Researcher: The starting design is a 90-residue minibinder with this sequence: MSKERKDVVKAIKDILKYLRKTGYSTKKLKVDLENVTPESALKFILNLFKQFGQVKSEEFKKEIKKLAYNLYKAIPLLMEQLRKEKKENQ

Its target is a DUF2487 domain-containing protein from Thermoactinomyces: MRLDQINQDGWKEVAAFVDTLCLPVASVRIKEKDLDIKNGKMVRYFAEELEKTLTGRLLLLPSISYTGQNPEVFKSYFHEIIKDIRQSGFNYFVIVYDGRLKALVEESYGENEQNLLFHAMELSPEATQSEMEEETRKLYEKVLELWQHQS

The predicted pose of the binder on its target:
Amino acid sequence: MRLDQINQDGWKEVAAFVDTLCLPVASVRIKEKDLDIKNGKMVRYFAEELEKTLTGRLLLLPSISYTGQNPEVFKSYFHEIIKDIRQSGFNYFVIVYDGRLKALVEESYGENEQNLLFHAMELSPEATQSEMEEETRKLYEKVLELWQHQS
Amino acid sequence: MSKERKDVVKAIKDILKYLRKTGYSTKKLKVDLENVTPESALKFILNLFKQFGQVKSEEFKKEIKKLAYNLYKAIPLLMEQLRKEKKENQ
């Protein structure tokens, strides 16, 4: 299910089984009308593919897109967002994020958090279709493993 | 029938068997088991959850989610097998 496409009546029908939140972090930048959007598109693509195959159990959130250039502001914001969604009543949390943010994310979350999966998207924007299919399978398998760890 | 397709069919049949054993109708959960696809299997899961989302028993919902996990596990393997067949036939 996707939050930006949901209506309230359809949600109430399936809400009991939807226990996983997916948050894409699609780092977009614009400088002097130069658009740095390819990594962000990749992050959104894999989060959307994950939702298609886990429909009925996963709710896809709108992506965080414009992350700015200040690492301390980003880390504070990111920490607040994660803290907030963990209070949502959902059981599992999947963060698919731009691999360029990996150092900042690892500074904030150096230890594994229970029922929280971070997947850094490190695939080149010029990845082959075969590489994209392999990455999709890896992400899917990580979520299945997340679900096997009872919470 | 391929192993991947058989695994998907078995996962669906196990869900239907549990529903009948516990006294629930499966009439609204139509699926063509002879021609199952990743898409029809995912639609089956969604229809399953929609039909039984209002059932009060937490034990029932937990068991349905456990049985549906086997289907989520089987579907990507069927998707992979079908992609491989398509390439080999071209």

How does the binder sit?

Modeller: It lies against the target with its second and third helices. Binder F49, K61, I64 and K65 gather around target F17, while binder Y69, Y72 and P76 cover a patch that includes target Y140, L144 and W147. These structures are computed, so every binding effect here is a prediction, not a measurement.

Researcher: Binder Y72 rests against target L54, R57 and W147 and hydrogen-bonds to the target T55 backbone. Suppose I claim Y72V binds better. Do the predictions agree?

Modeller: They disagree; it binds far worse. No reliable bound arrangement emerges. Valine probably cannot replace the ring's broad packing or the hydroxyl's hydrogen bond.

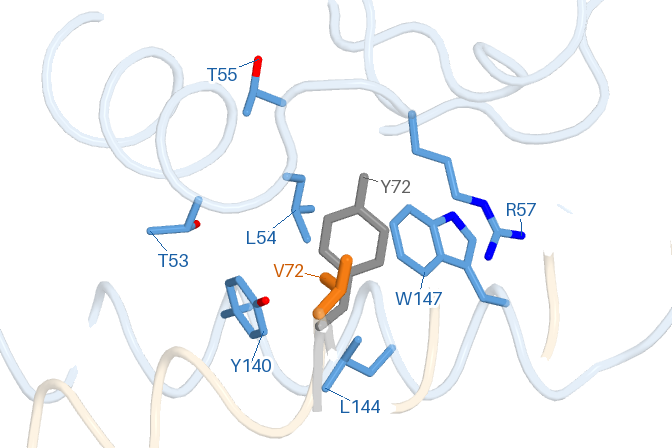
Y72V laid onto the parent's pose near target T55, R57 and W147, with the old side chain gray, the new one orange and target residues blue. The close-ups each come from a single predicted structure, whose polar contacts are dashed; the description keeps to bonds found in a majority of the models.

Researcher: Binder G53, in a loop, only grazes target E13, A16 and F17. Is G53Y a stronger binder?

Modeller: No, it is predicted to be much weaker. Tyrosine meets target K12 and E13, but binder Q54 and Y69 lose their hydrogen bonds to the target backbone. The loop may need glycine's smallness or flexibility.

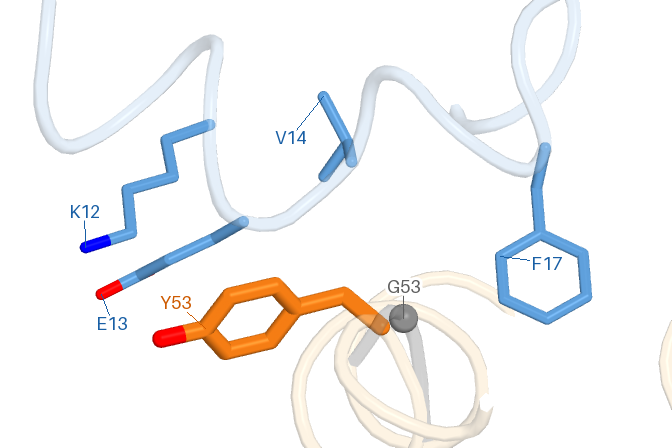
G53Y beside target K12, E13, V14 and F17.

Researcher: Binder Q54 hydrogen-bonds to the target K12 backbone, and binder K65 touches target F17 and pairs with target D19, close to target R57. Does binding rise after Q54R+K65E?

Modeller: No, predicted binding falls sharply, leaving no dependable pose. Glutamate may repel target D19 where lysine forms a salt bridge, though the two replacements cannot be judged separately.

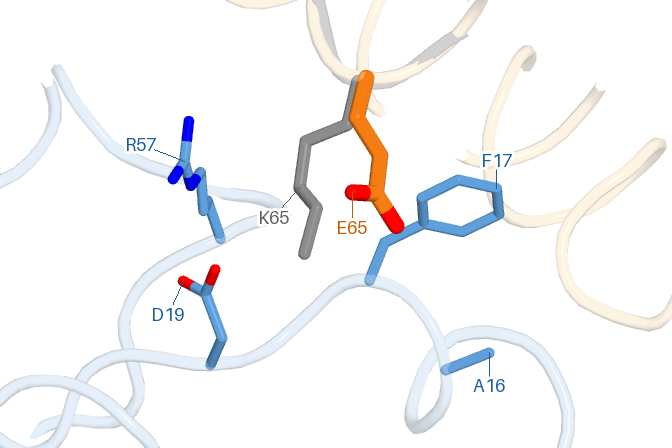
K65E laid onto the parent's pose near target F17, D19 and R57.

Researcher: Q54M changes only the glutamine bonded to target K12. Does this design hold on more tightly?

Modeller: Seemingly not; its modelled grip loosens greatly. Methionine merely brushes target K12, and its side chain cannot donate that hydrogen bond, though this need not be the cause.

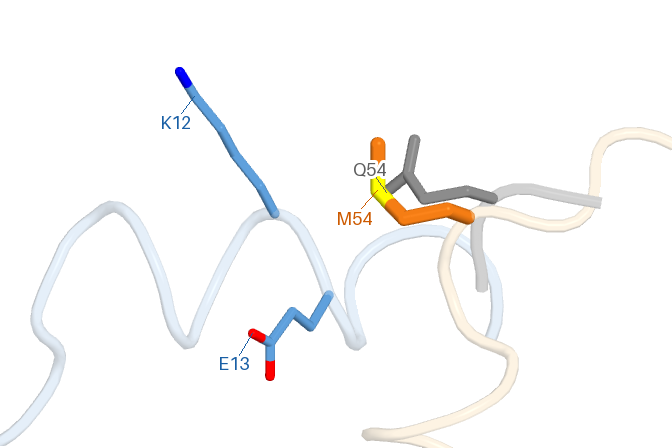
Q54M beside target K12 and E13.

Researcher: Q54S shortens that same side chain. I claim it binds better than the parent sequence. Agree or disagree?

Modeller: Disagree; it is predicted to be about equal. Serine makes no lasting target contact, so the hydrogen bond looks dispensable. The contacts do not explain methionine's penalty; perhaps this loop prefers a polar residue. The parent sequence stays unchanged.

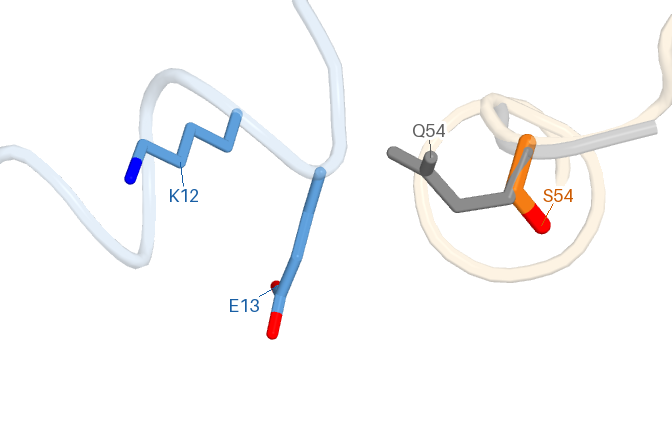
Q54S beside target K12 and E13.

Researcher: Binder F49 sits against target F17 and G56. Is F49V a stronger binder?

Modeller: No, it is predicted to be weaker. Valine keeps both neighbours and adds target V14. Binder Y72 gains a hydrogen bond to the target R57 backbone, while binder Y69 loses its bond to target L144. The larger aromatic ring probably fills this space better.

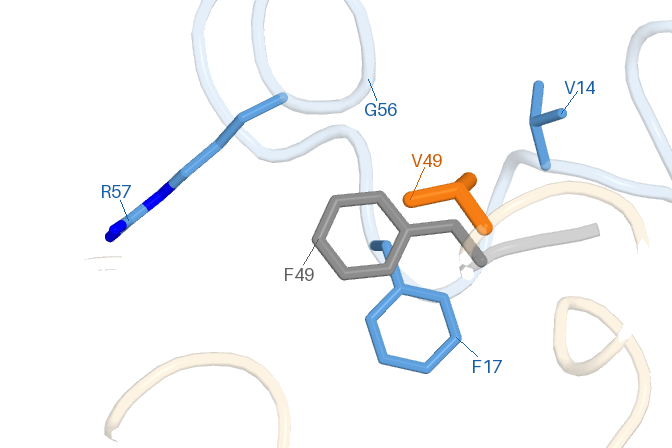
F49V among target V14, F17, G56 and R57.

Researcher: Binder Y69 leans on target L144 and W147 and hydrogen-bonds to the former's backbone. Determine whether binding rises after Y69I.

Modeller: Yes, predicted binding rises, and Y69I enters the parent sequence. Isoleucine nestles against target W147 and Q148. Elsewhere, binder L46 reaches target T55 and binder K50 forms a salt bridge with target E13, while binder L42 leaves target T53 and binder Q54 loses its hydrogen bond. A compact hydrophobic side chain may let the helices settle more favorably.

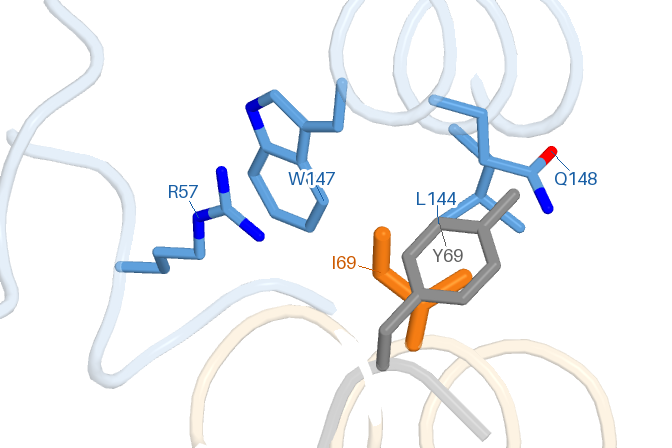
Y69I beside target L144, W147 and Q148.

Researcher: With binder I69 now against target W147 and Q148, does I69Q hold on more tightly?

Modeller: Seemingly not; its computed grip loosens. Glutamine touches target W147 and restores the hydrogen bond to the target L144 backbone, which suggests that nonpolar fit matters more here than that bond.

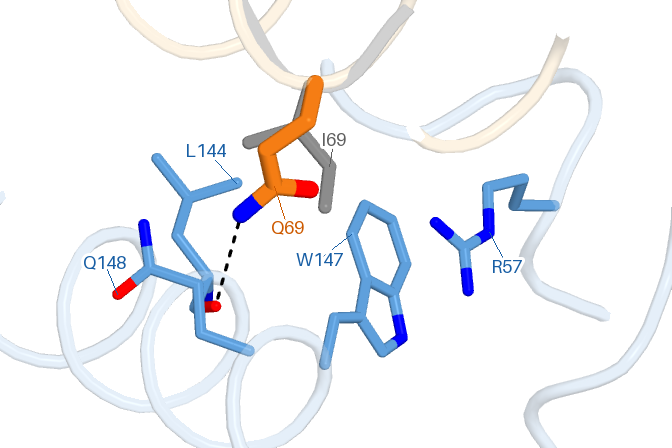
I69Q beside target L144, W147 and Q148.

Researcher: Binder F49 contacts target F17, G56 and R57, and binder K65 contacts target F17, R57 and D19. Would you agree that F49R+K65Y binds better?

Modeller: I disagree; it is predicted to bind far worse, with no trustworthy placement on the target. Putting charge beside target F17 and removing the salt bridge to target D19 could each contribute.

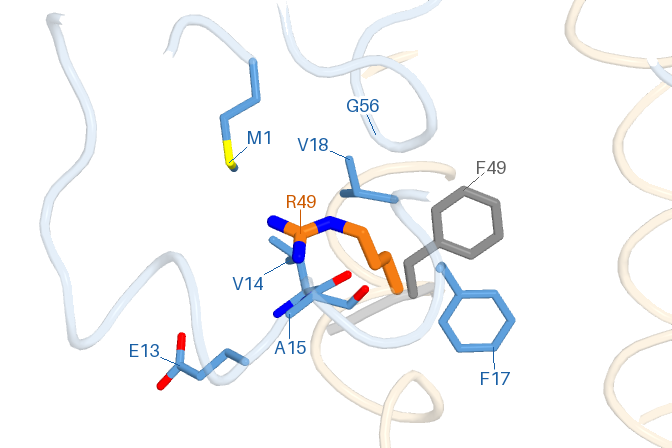
F49R laid onto the parent's pose near target V14, F17 and G56.

Researcher: Binder I64 touches target F17, and binder P76 touches target Y140. Is I64V+P76A a stronger binder?

Modeller: No, it is expected to bind about as well, and neither replacement is kept. Both contacts survive, so the smaller side chains apparently suffice. Binder L42 and M79 also reach target T53, and binder K87 pairs with target E133, without a net benefit.

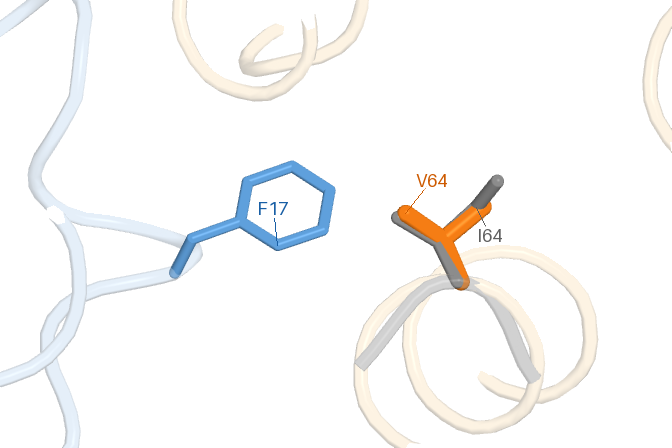
I64V beside target F17.

Researcher: Binder P76 rests on target Y140, while binder K87 has no stable partner on the target. Does binding rise after P76Y+K87R?

Modeller: Yes, it rises in the predictions, and both join the parent sequence. Tyrosine spreads across target T53, R137 and Y140 and hydrogen-bonds to the target R137 backbone. Arginine forms a salt bridge with target E133, and binder M79 meets target T53. Broader packing and charge pairing may both help, but neither replacement can take the credit alone.

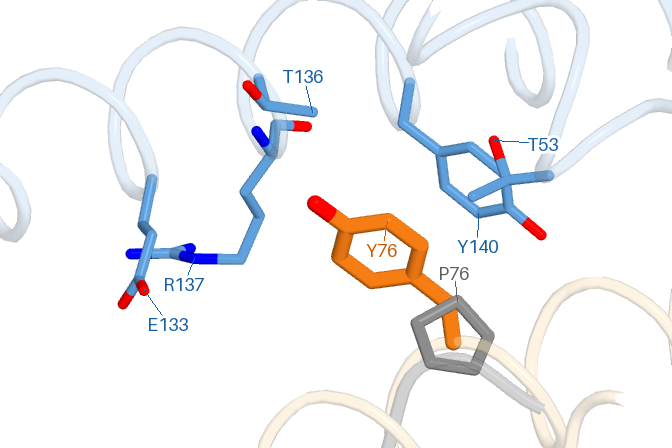
P76Y among target T53, R137 and Y140.

Researcher: Binder K73 lies against target L144. Does K73R hold on more tightly?

Modeller: Seemingly not; its predicted grip stays similar. Arginine keeps that contact, adding a salt bridge to target E141 and a hydrogen bond to target Q148, while binder Y76 leaves target T53. The new polar bonds may only repay the cost of displacing water.

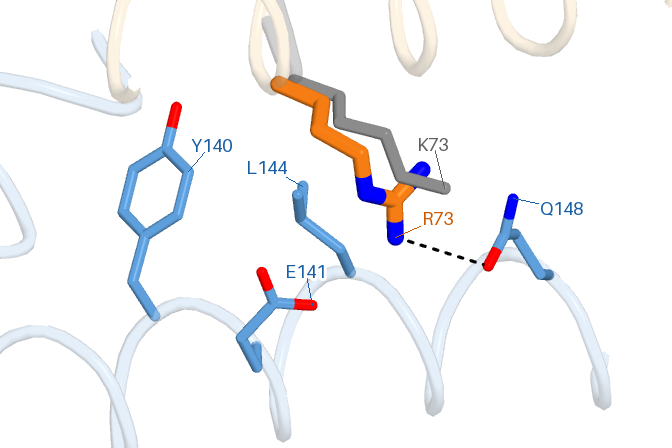
K73R beside target E141, L144 and Q148.

Researcher: Binder I69 meets target W147 and Q148, and binder Y76 spans target T53, R137 and Y140. My claim is that I69A+Y76M binds better. Agree or disagree?

Modeller: Disagree; its modelled binding is worse. Alanine scarcely reaches the target. Methionine touches target R137, Y140 and E141 but lacks tyrosine's hydrogen bond. Either loss could be responsible.

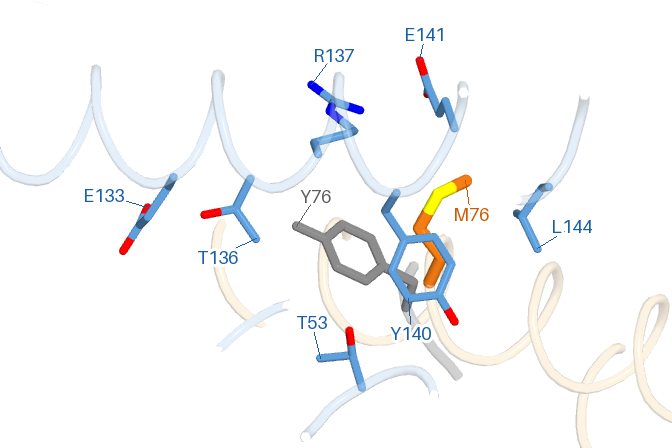
Y76M beside target R137, Y140 and E141.

Researcher: Binder R5, in the first helix, has no persistent target contact, and binder K73 still touches target L144. Is R5Q+K73R stronger?

Modeller: No, it is predicted to bind about as well. Glutamine finds no partner either, and arginine again bonds to target E141 and Q148, apparently to little effect.

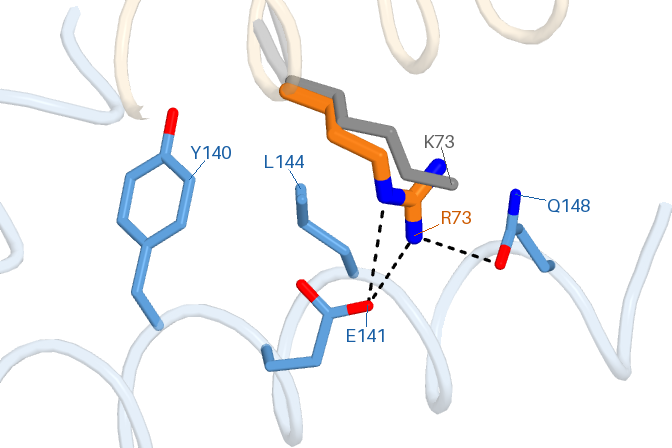
K73R, from R5Q+K73R, near target E141, L144 and Q148.

Researcher: Binder L42 sits on target T53, and binder K73 on target L144. Determine whether binding rises after L42Y+K73R.

Modeller: No, computed binding stays flat. Tyrosine touches target T53 and T55 and hydrogen-bonds to the former's backbone, while arginine keeps target L144 and bonds to target Q148. These additions may simply trade against interactions with water.

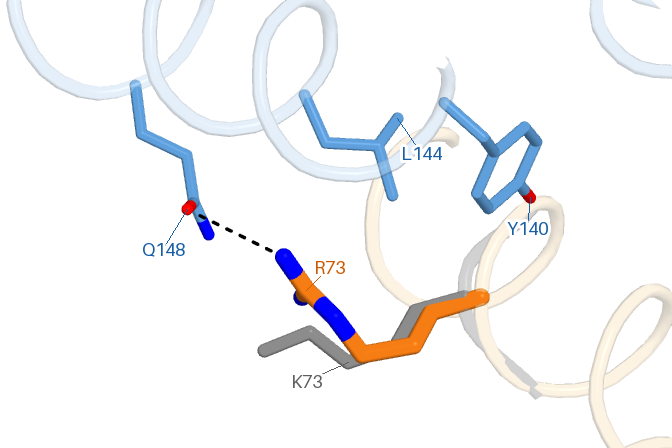
K73R, from L42Y+K73R, near target Y140, L144 and Q148.

Researcher: Does L42Y alone, replacing the leucine on target T53, tighten the hold?

Modeller: Seemingly not; the modelled grip stays similar. Tyrosine makes the same contacts as in the pair. Binder F52 reaches target F17 and the binder K73 backbone bonds to target Y140, but binder M79 leaves target T53. Position 42 appears to accept either side chain.

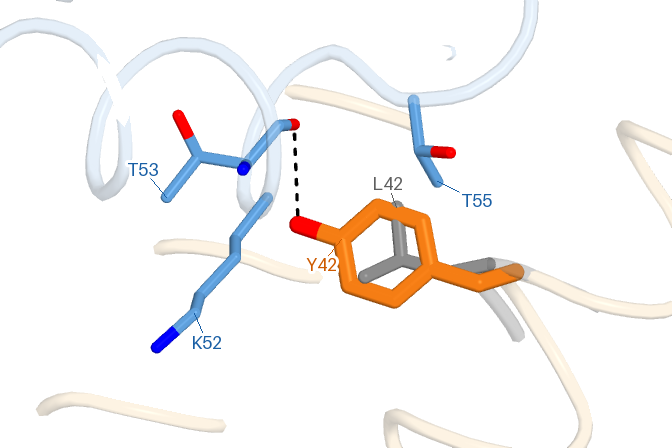
L42Y beside target K52, T53 and T55.

Researcher: Binder F49 still lies against target F17 and G56. I claim F49K is a better binder. Do you agree?

Modeller: No, it is predicted to bind far worse. Lysine keeps both contacts and even hydrogen-bonds to the target G56 backbone, but that probably cannot make up for losing the ring and partly burying a charge.

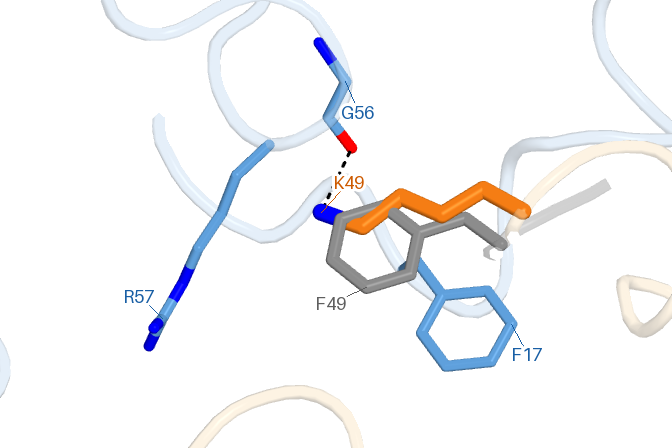
F49K beside target F17, G56 and R57.

Researcher: Binder T22, in the first helix, has no regular target contact, while binder K73 rests on target L144. Is T22V+K73R stronger?

Modeller: No, its expected binding is about the same. Valine stays out of the interface, arginine again bonds to target E141 and Q148, and binder Y76 exchanges target T53 for target T136. These shifts seem to add little overall.

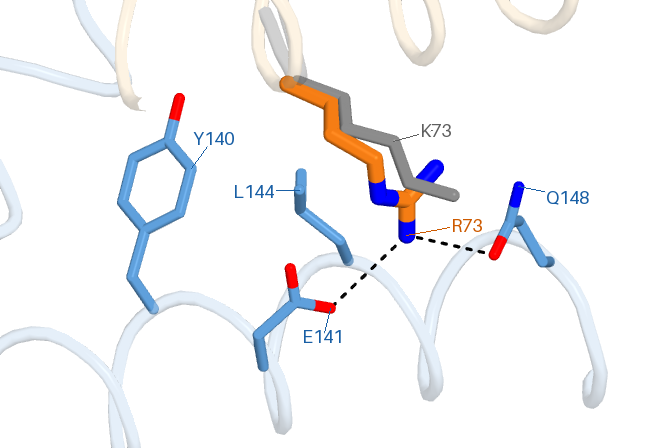
K73R, from T22V+K73R, near target E141, L144 and Q148.

Researcher: Which design is best overall?

Modeller: The one carrying Y69I+P76Y+K87R, which is predicted to bind far better than the start and has a confidently modelled interface. Its sequence is: MSKERKDVVKAIKDILKYLRKTGYSTKKLKVDLENVTPESALKFILNLFKQFGQVKSEEFKKEIKKLAINLYKAIYLLMEQLRKEKRENQ

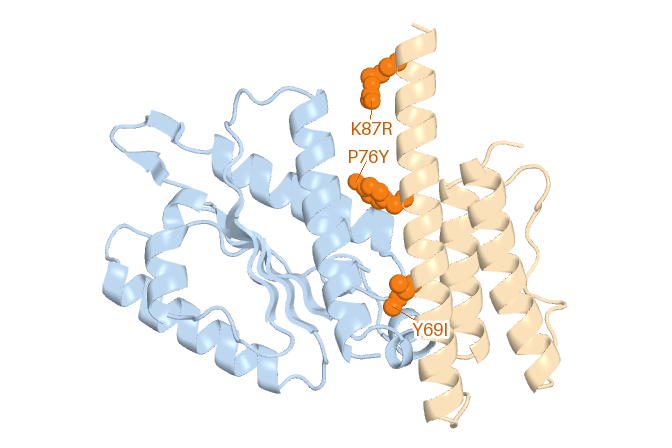
The whole final complex, with the target pale blue, the binder pale orange and the side chains of Y69I+P76Y+K87R as orange spheres.

Researcher: What does this target want from a binder?

Modeller: The predictions favor aromatic rings at two binder positions: F49 against target F17 and G56, and Y72 against target W147, with a hydrogen bond to the target T55 backbone. At binder position 69, they prefer hydrophobic isoleucine to tyrosine or glutamine. They also favor binder Y76 and R87 as a pair, the ring covering target R137 and Y140 and the charge meeting target E133. Binder K65 suits target D19, though its importance is inferred only from double replacements.

They argue against shrinking binder F49 or Y72, putting a positive charge at 49, or placing tyrosine at 53 or methionine at 54 in the binder's loop. Extra polar bonds from binder positions 42 and 73 bring no clear predicted gain, so a close fit on the target's aromatic patches appears to matter more than added hydrogen bonds.